# Side-chain recognition in a nanobody designed against a Nannocystis protein

The target was a putative polyhydroxyalkanoic acid system protein from Nannocystis, possibly a single domain of it: MAQIDIRRANPLGKAAARERTEALARRLEAKFDIRWQWRGDDLAFNAPQGPARGTTGTISVDDAHVRVQVTLPLLLRAFRGRVEDRVNDELNKLLA

The starting nanobody, numbered sequentially like the target, was: QVQLQESGGGLVQSGGSLRLSCAASRNILSINWIGWYRQAPGNQRELVASITSLGGIEYVDSVKGRFTISRDIAENTVYLQMNSLNPEDTAVYYCKGLVLDRRNWDVYWGKGTQVTVSS

In silico complex, binder last:
């Protein structure tokens, strides 16, 4: 089960939220070497290498909600609170 | 707040070796993750090797068996020993540090050092 599971109302609509979600994914790729791909309206991501190695997750987008689920590897679980705070910050930016 | 300085690049013949150094302006145990990246002209930077403050080491497949990352904590320096070099290893090599605190992940980059491998 994901240790981080945050769901927010989507005032932007699916198309706009999808575009911003992809922009977020590209920033995470640059910073943490995250790989990502769309699977329908779910952006799946993982970190096979780099500072976030072993992290996986999904950003699910529809007209009503955006949901972020993150699974941290055992070695990064001590940082769960910091990761959760950052996810909230990124969702605030994404949906502003 | 953190400065990283690469050195040790240069021109070397194919099959040769070089050792790169990444000197940090502070105790490297306070830098949670240090990685070597490289960028050839026209390409994106790519991760090559990394080491965590706890000593965990990773390599990308293309350099396994040829490159070795190590560190000297007393000198606040991380090394990349590059053996069996070939022209495809030609790139600017960068050191990247990641410092994790309560709310921020701060990224620091060195200026880079050129490695050129001739045939």
């Amino acid at each position: 089960m994901a240790q981080i599971d945050i769901r927010r109302a989507n005032p932007l609509g699916k198309a706009a939220a999808r575009e911003r979600t992809e922009a977020l994914a590209r920033r995470l790729e640059a910073k943490f070497d995250i790989r990502w791909q769309w699977r329908g309206d779910d952006l799946a991501f993982n970190a096979p290498q780099g500072p976030a190695r072993g992290t996986t997750g999904t950003i699910s987008v529809d007209d009503a909600h955006v949901r972020v689920q993150v699974t941290l590897p055992l070695l990064l679980r001590a940082f769960r609170g910091r990761v959760e705070d950052r996810v909230n910050d990124e969702l605030n930016k994404l949906l502003a | 707040q953190v400065q990283l300085q690469e050195s040790g690049g240069g021109l070397v013949q194919s099959g040769g070796s070089l050792r790169l150094s990444c000197a940090a302006s502070r105790n490297i145990l306070s830098i949670n993750w240090i990685g070597w990246y490289r960028q050839a002209p026209g390409n994106q930077r790519e991760l090559v090797a990394s080491i965590t403050s706890l000593g965990g080491i990773e390599y990308v497949d293309s350099v396994k068996g040829r490159f070795t990352i190590s560190r000297d904590i007393a000198e606040n320096t991380v090394y990349l020993q590059m053996n069996s070099l070939n022209p495809e290893d030609t790139a600017v090599y960068y050191c990247k540090g990641l410092v994790l605190d309560r709310r921020n992940w701060d990224v620091y980059w060195g200026k880079g050092t050129q490695v050129t491998v001739s045939s």

Every structure and outcome described here was predicted by computation, and none was measured in an assay.

Candidate 1. In terms of binding the target, W33P+D101W presumably made the nanobody inferior to the reference, the best design so far and at this stage the starting sequence. The mutations put a rigid proline in CDR1 and a bulky aromatic ring in CDR3. Neither design had a reliable binding geometry, so no contact could explain the difference, and the pair was dropped.

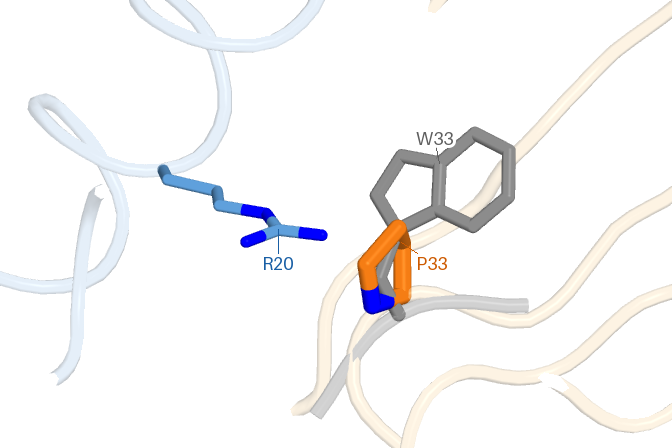
W33P near target Arg20, with the old binder laid onto the new pose, the old side chain in gray, the new one in orange and target residues in blue. Only one of the repeated predictions is pictured each time, with dashes for its possible hydrogen bonds; only those that persist from model to model count as bonds in the text.

Candidate 2. For E58D, in CDR2, the prediction was that binding held. The mutation kept the negative charge and shortened the side chain by one carbon. The nanobody's placement remained uncertain, so little could be learned about the position, and Glu58 stayed.

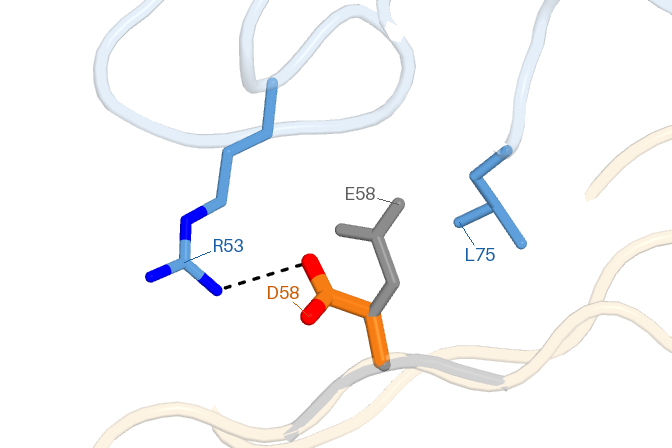
E58D with target Arg53 and Leu75, the old binder laid onto the new pose.

Candidate 3. Adding L98F+W105I to CDR3 was expected to make binding far tighter. A well-defined complex appeared for the first time. The binder's Phe98 lay against target Phe32 and Pro51, while its Ile105 touched target Phe32, Arg82, Val83 and Arg86 and formed a main-chain hydrogen bond to Arg86. The two hydrophobic side chains probably anchored the loop around the target's aromatic ring, although their contributions could not be separated. This became the reference.

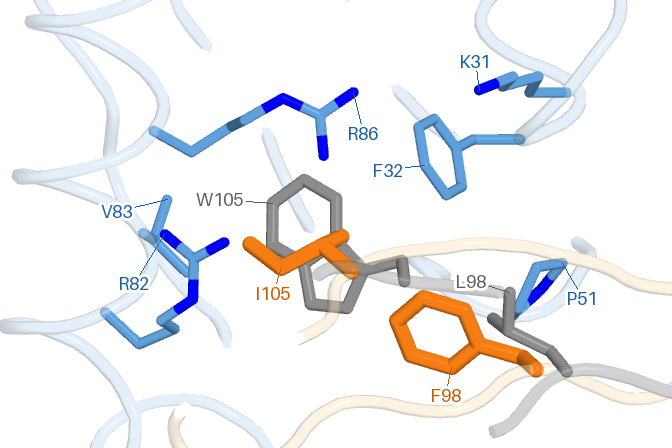
L98F+W105I with target Lys31, Phe32, Pro51, Arg82, Val83 and Arg86.

Candidate 4. The R103H variant was predicted to bind about as tightly as the reference. Arg103, in the binder's CDR3, had only grazed target Arg82, and histidine made no consistent contact. A side chain so peripheral apparently had little to lose, and the mutation was not kept.

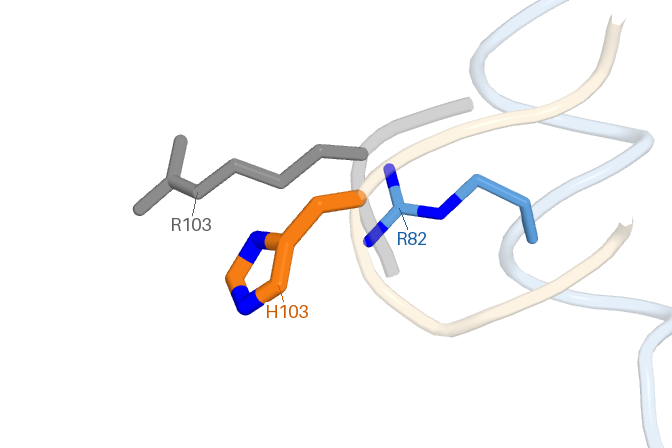
R103H beside target Arg82.

Candidate 5. When I105F was applied, the modelled association strengthened greatly. Phenylalanine kept the contacts with target Val83 and Arg86, including the main-chain hydrogen bond, but lost those with Phe32 and Arg82. The binder's Arg102 also lost a main-chain hydrogen bond to target Arg82. A flat ring may have fitted this helical surface better than a branched chain, but the contacts did not account for the gain. Phe105 was carried forward.

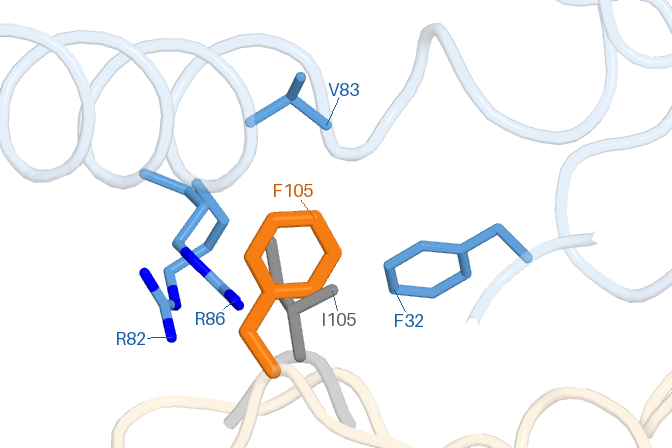
I105F among target Phe32, Arg82, Val83 and Arg86.

Candidate 6. With D106V, the nanobody likely ranked far below the reference as a binder. Asp106 in CDR3 had formed a salt bridge with target Lys31. Valine could not pair with that charge, and the variant had no dependable placement on the target. The ion pair may therefore have helped to hold the loop in register, and Asp106 was retained.

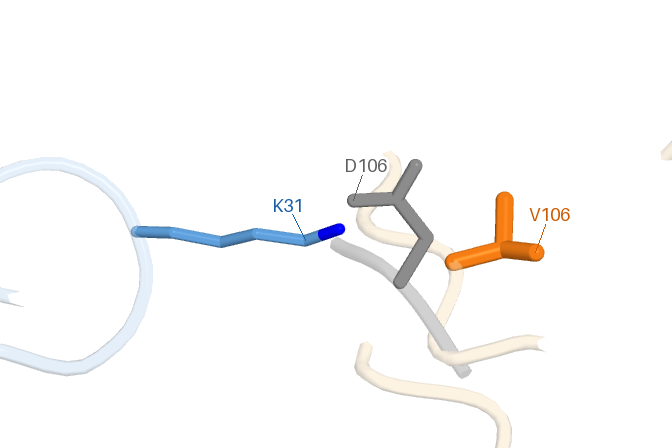
D106V beside target Lys31.

Candidate 7. As a partner for the target, the F105E variant was presumably much inferior to the reference. Where the ring had rested on target Val83 and Arg86, glutamate only brushed Lys31 and Arg86. The binder shifted, losing the hydrogen bond from its Asp101 main chain to target Arg82 and the contact of its Val107 with target Phe32. Nearby positive charges evidently could not compensate for the missing hydrophobic surface, and Phe105 stayed.

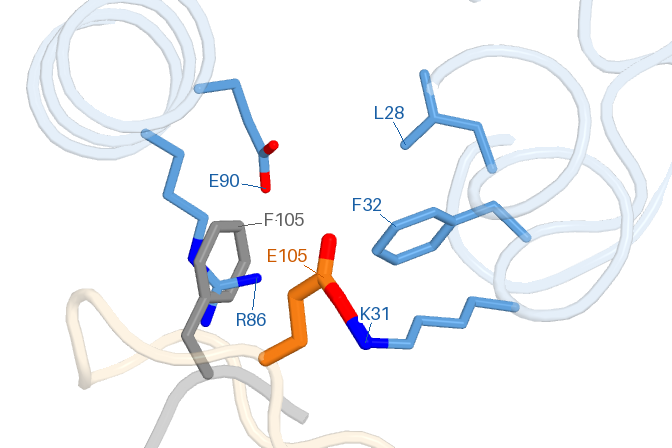
F105E with target Leu28, Lys31, Phe32, Arg86 and Glu90, the old binder laid onto the new pose.

Candidate 8. For V107T, in CDR3, the computed consequence was improved binding. Valine had leaned against target Lys31 and Phe32. Threonine, similar in shape but bearing a hydroxyl, kept the Phe32 contact and hydrogen-bonded to the Lys31 backbone. The binder's Lys96 also gained a salt bridge with target Asp33. The site seemed to reward a side chain with both a polar and a nonpolar branch, and the variant became the reference.

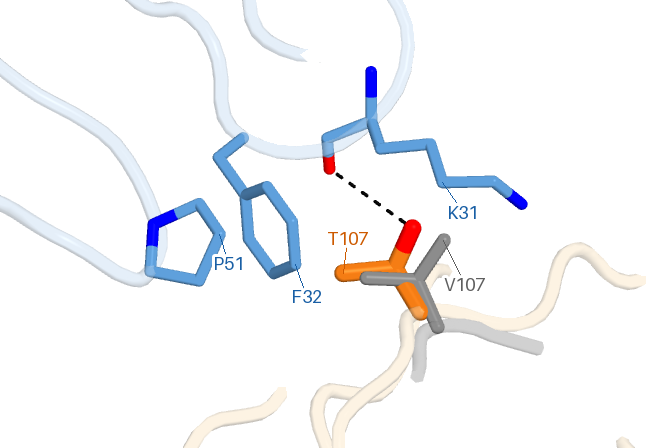
V107T with target Lys31, Phe32 and Pro51.

Candidate 9. Introducing R103K was expected to leave binding essentially unchanged. Lysine, like arginine, made only glancing contact with target Arg82. Together with the histidine result, this suggested that binder position 103 contributed little to recognition. Arg103 was left in place.

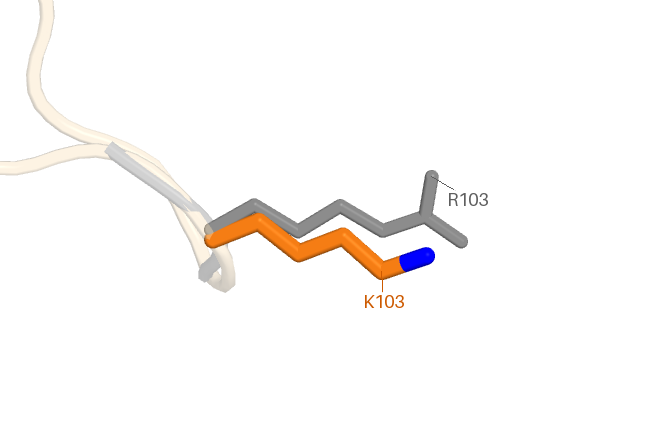
R103K, with no target residue close enough to be drawn.

Candidate 10. The D101P+D106V variant was predicted to bind far less tightly than the reference. The binder's Asp101 had made a main-chain hydrogen bond to target Arg82, and its Asp106 had lain along target Lys31 in a salt bridge. With both replaced, no reliable complex emerged. Proline may have distorted the loop, but D106V alone had already had a similar effect, so no separate cost could be assigned to it. Both aspartates stayed.

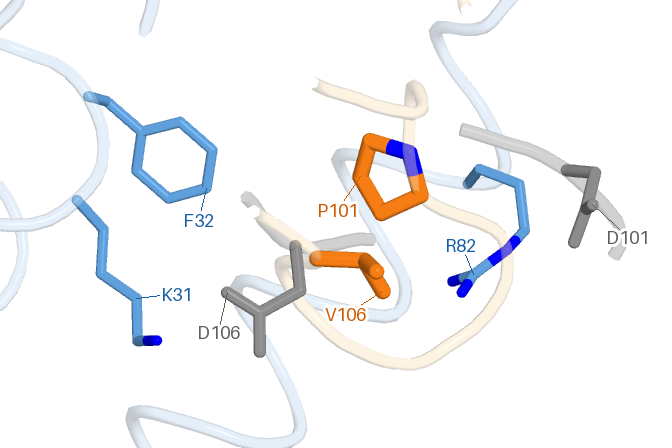
D101P+D106V with target Lys31, Phe32 and Arg82, the variant laid onto the earlier design's pose.

Candidate 11. When T107S was applied, the modelled association weakened sharply. Serine preserved the hydrogen bond to the backbone of target Lys31 but no longer reached target Phe32. Valine and threonine had both presented a methyl group and both touched that ring, so the hydroxyl appeared to be useful only alongside nonpolar contact. Thr107 was retained.

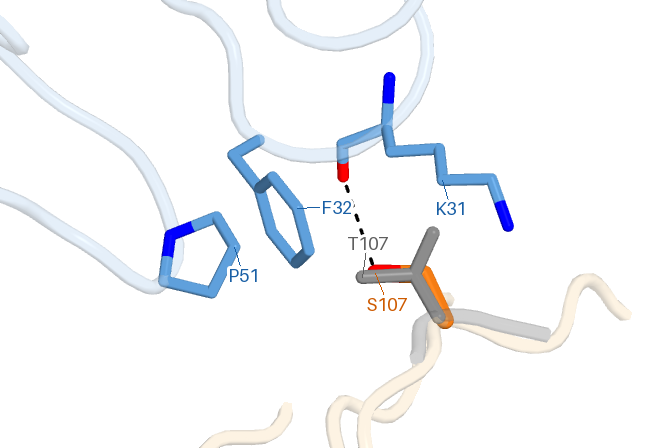
T107S with target Lys31, Phe32 and Pro51.

Candidate 12. With N32I+L100I, the nanobody likely ranked above the reference as a binder. In CDR1, Asn32 had scarcely reached target Phe79, whereas isoleucine settled against it. In CDR3, Ile100 touched target Phe79 and Arg82 as leucine had, and the binder's Thr107 gained contact with target Pro51. Better burial of Phe79 was a plausible explanation, but neither mutation was tested alone. Both were carried forward.

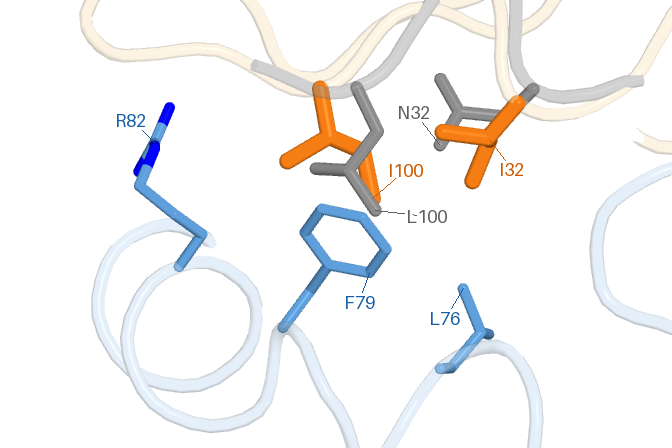
N32I+L100I with target Leu76, Phe79 and Arg82.

Candidate 13. In terms of binding, F98Y presumably left the nanobody far inferior to the reference. Tyrosine met the same target residues as phenylalanine, namely Phe32, Pro51 and Leu76, but the salt bridge between binder Lys96 and target Asp33 disappeared. The added hydroxyl may have been hard to accommodate in this nonpolar cluster, where it would need both room and a hydrogen-bond partner. Phe98 stayed.

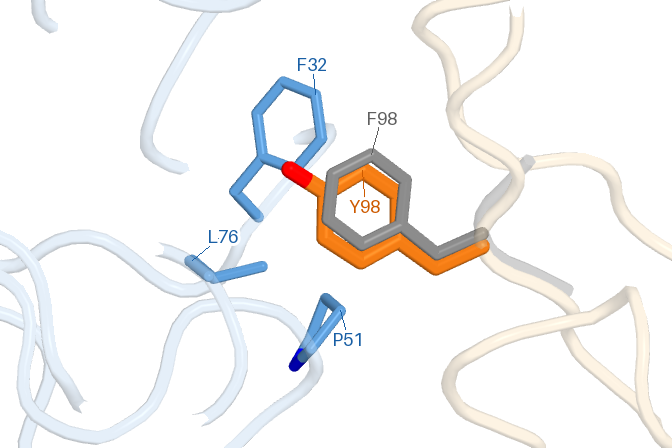
F98Y among target Phe32, Pro51 and Leu76.

Candidate 14. For K96W, at the base of CDR3, the prediction was that binding worsened. Lysine had hydrogen-bonded to the backbone of target Ala30 and Lys31 and paired with target Asp33. Tryptophan replaced these bonds with packing against target Lys31, Phe32, Asp33 and Pro51. Binder Ile32 gained contact with target Leu75, while framework Tyr37 lost its packing against target Asp33. Added bulk seemed a poor substitute for matched charge and hydrogen bonds, and Lys96 was kept.

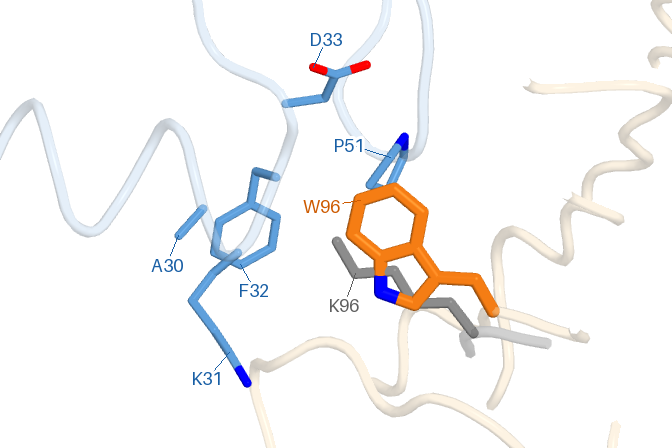
K96W with target Ala30, Lys31, Phe32, Asp33 and Pro51.

Candidate 15. Adding W33I to CDR1 was expected to make binding far weaker. Tryptophan had covered target Gly50 and Pro51 and hydrogen-bonded to the Gly50 backbone. Isoleucine touched Pro51 and Leu76 but lacked that bond, and the nanobody moved. Its Thr52 and Leu54 reached target Phe79 and its Ile100 main chain bonded to Arg82, but framework Tyr37 and Leu47 let go of target Asp33 and Gln49, respectively. The indole had probably helped set the binder's orientation, and it was retained.

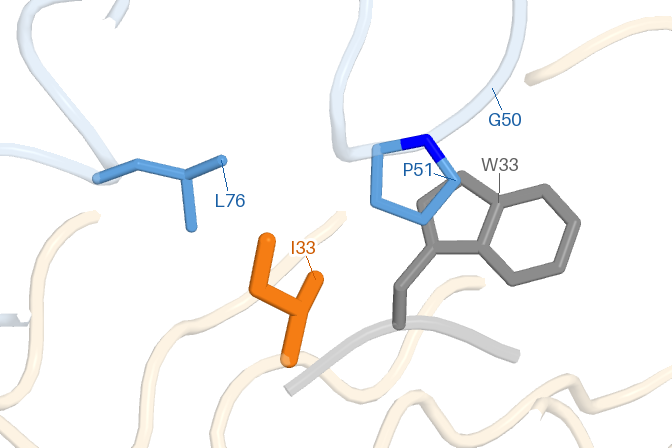
W33I with target Gly50, Pro51 and Leu76.

Candidate 16. The W33L+F105W variant was predicted to bind much less tightly than the reference. Binder Leu33 kept only the contact with target Pro51. Binder Trp105 left target Arg82 and lost the main-chain bond to Arg86, but reached Leu28 and formed hydrogen bonds with Lys31 and Glu90. The nanobody shifted, and its Tyr37 and Leu47 traded target Asp33 and Gln49 for Gly50 and Arg53. The resemblance to W33I pointed to the loss of Trp33, though a cost from F105W could not be excluded. Neither mutation was kept.

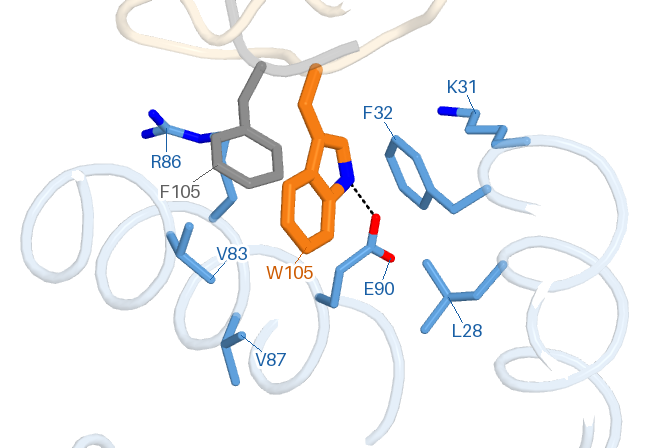
F105W with target Leu28, Lys31, Phe32, Val83, Arg86, Val87 and Glu90.

Candidate 17. When W33H+F98Y was applied, the computed association weakened greatly. Binder His33 still lay over target Gly50 and Pro51 but made no hydrogen bond, and binder Tyr98 lacked phenylalanine's contact with target Leu76. Binder Lys96 lost its bond to the target's Ala30 backbone, and Thr107 its contact with Pro51. Because F98Y had been very costly alone, histidine's share remained uncertain. The reference was unchanged.

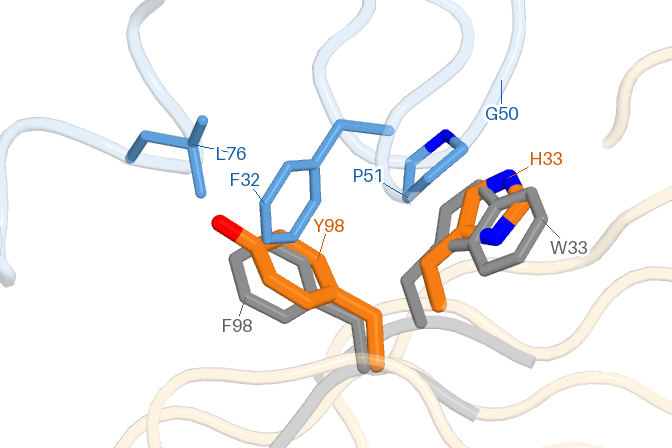
W33H+F98Y with target Phe32, Gly50, Pro51 and Leu76.

Candidate 18. With R102E+T107S, the nanobody likely ranked far below the reference as a binder. Despite the charge reversal, binder residue 102 still only skimmed target Arg82. Ser107 made just faint contact with target Lys31, Phe32 and Pro51, without threonine's hydrogen bond, and binder Lys96 lost its bond to the target's Ala30 backbone. The earlier T107S result suggested that serine could explain the decline, leaving R102E unresolved. Both were discarded.

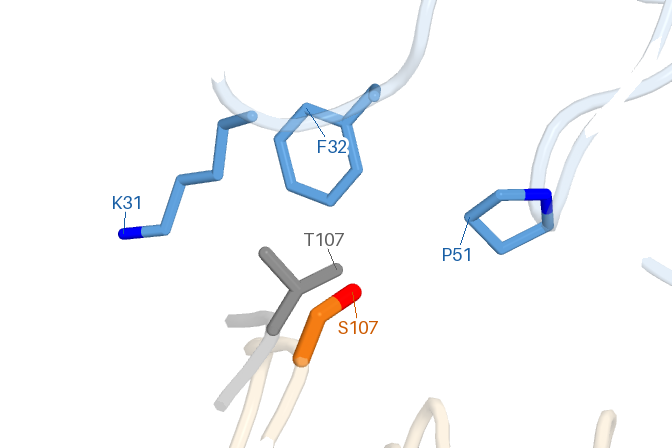
T107S with target Lys31, Phe32 and Pro51.

Candidate 19. In terms of binding the target, I32L presumably left the nanobody on par with the reference. Leucine preserved the contact with target Phe79 and added one with Leu75, to no clear benefit. Either aliphatic shape seemed adequate at this CDR1 position, and Ile32 stayed.

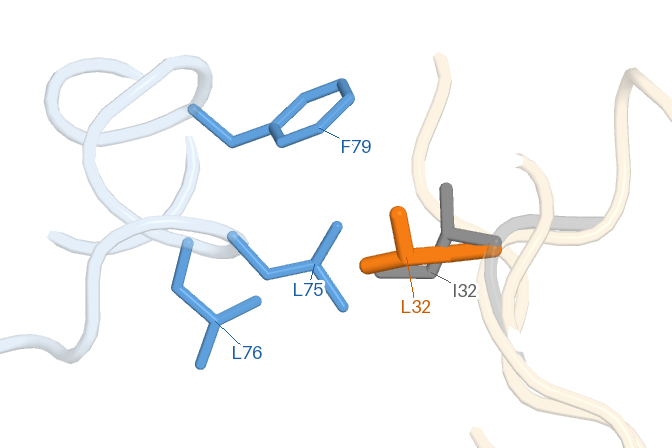
I32L with target Leu75, Leu76 and Phe79.

The best design overall was candidate 12, which differed from the start by N32I+L98F+L100I+W105F+V107T. It had a confidently modelled interface and was predicted to bind far better than the starting nanobody.

Its sequence was: QVQLQESGGGLVQSGGSLRLSCAASRNILSIIWIGWYRQAPGNQRELVASITSLGGIEYVDSVKGRFTISRDIAENTVYLQMNSLNPEDTAVYYCKGFVIDRRNFDTYWGKGTQVTVSS

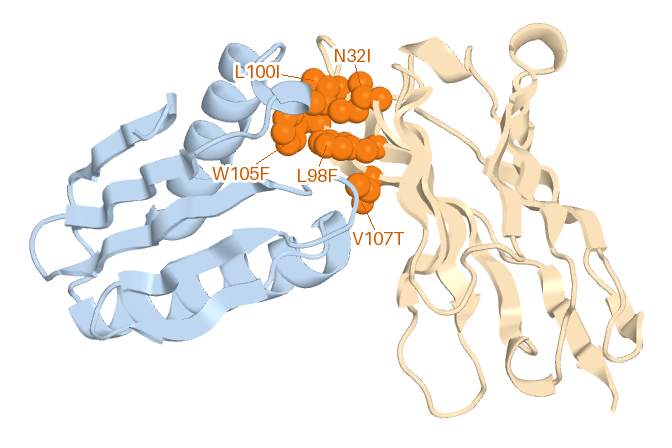
The whole final complex, with the target in pale blue, the binder in pale orange and the side chains that differ from the start as orange spheres.

The predictions favored a binder that covered the target's nonpolar surface with closely fitted side chains. Binder Phe98 lay against target Phe32, Pro51 and Leu76, and Phe105 against target Phe32, Arg82, Val83 and Arg86. Aliphatic residues at binder positions 32 and 100 covered target Phe79. Tryptophan was preferred at binder position 33, where it both covered the target's Gly50–Pro51 turn and hydrogen-bonded to it.

They also favored precise polar partners for the target segment from Ala30 to Asp33. These were a lysine at binder position 96 for Asp33 and the neighboring backbone, an aspartate at 106 for Lys31, and a threonine at 107, whose hydroxyl and methyl served the Lys31 backbone and Phe32. Main-chain bonds from CDR3 to target Arg82 and Arg86 completed the modelled interface, along with contacts from binder Tyr37, Leu47, Thr52, Leu54 and Glu58, whose importance was not tested in a well-defined complex. Binder position 103 tolerated both replacements tried.

The changes that the predictions disfavored were a hydroxyl on the ring at binder position 98, a negative charge at 105, hydrophobic replacements for the salt bridges at 96 and 106, and smaller side chains at 33 and 107. Touching more target residues did not in itself improve predicted binding.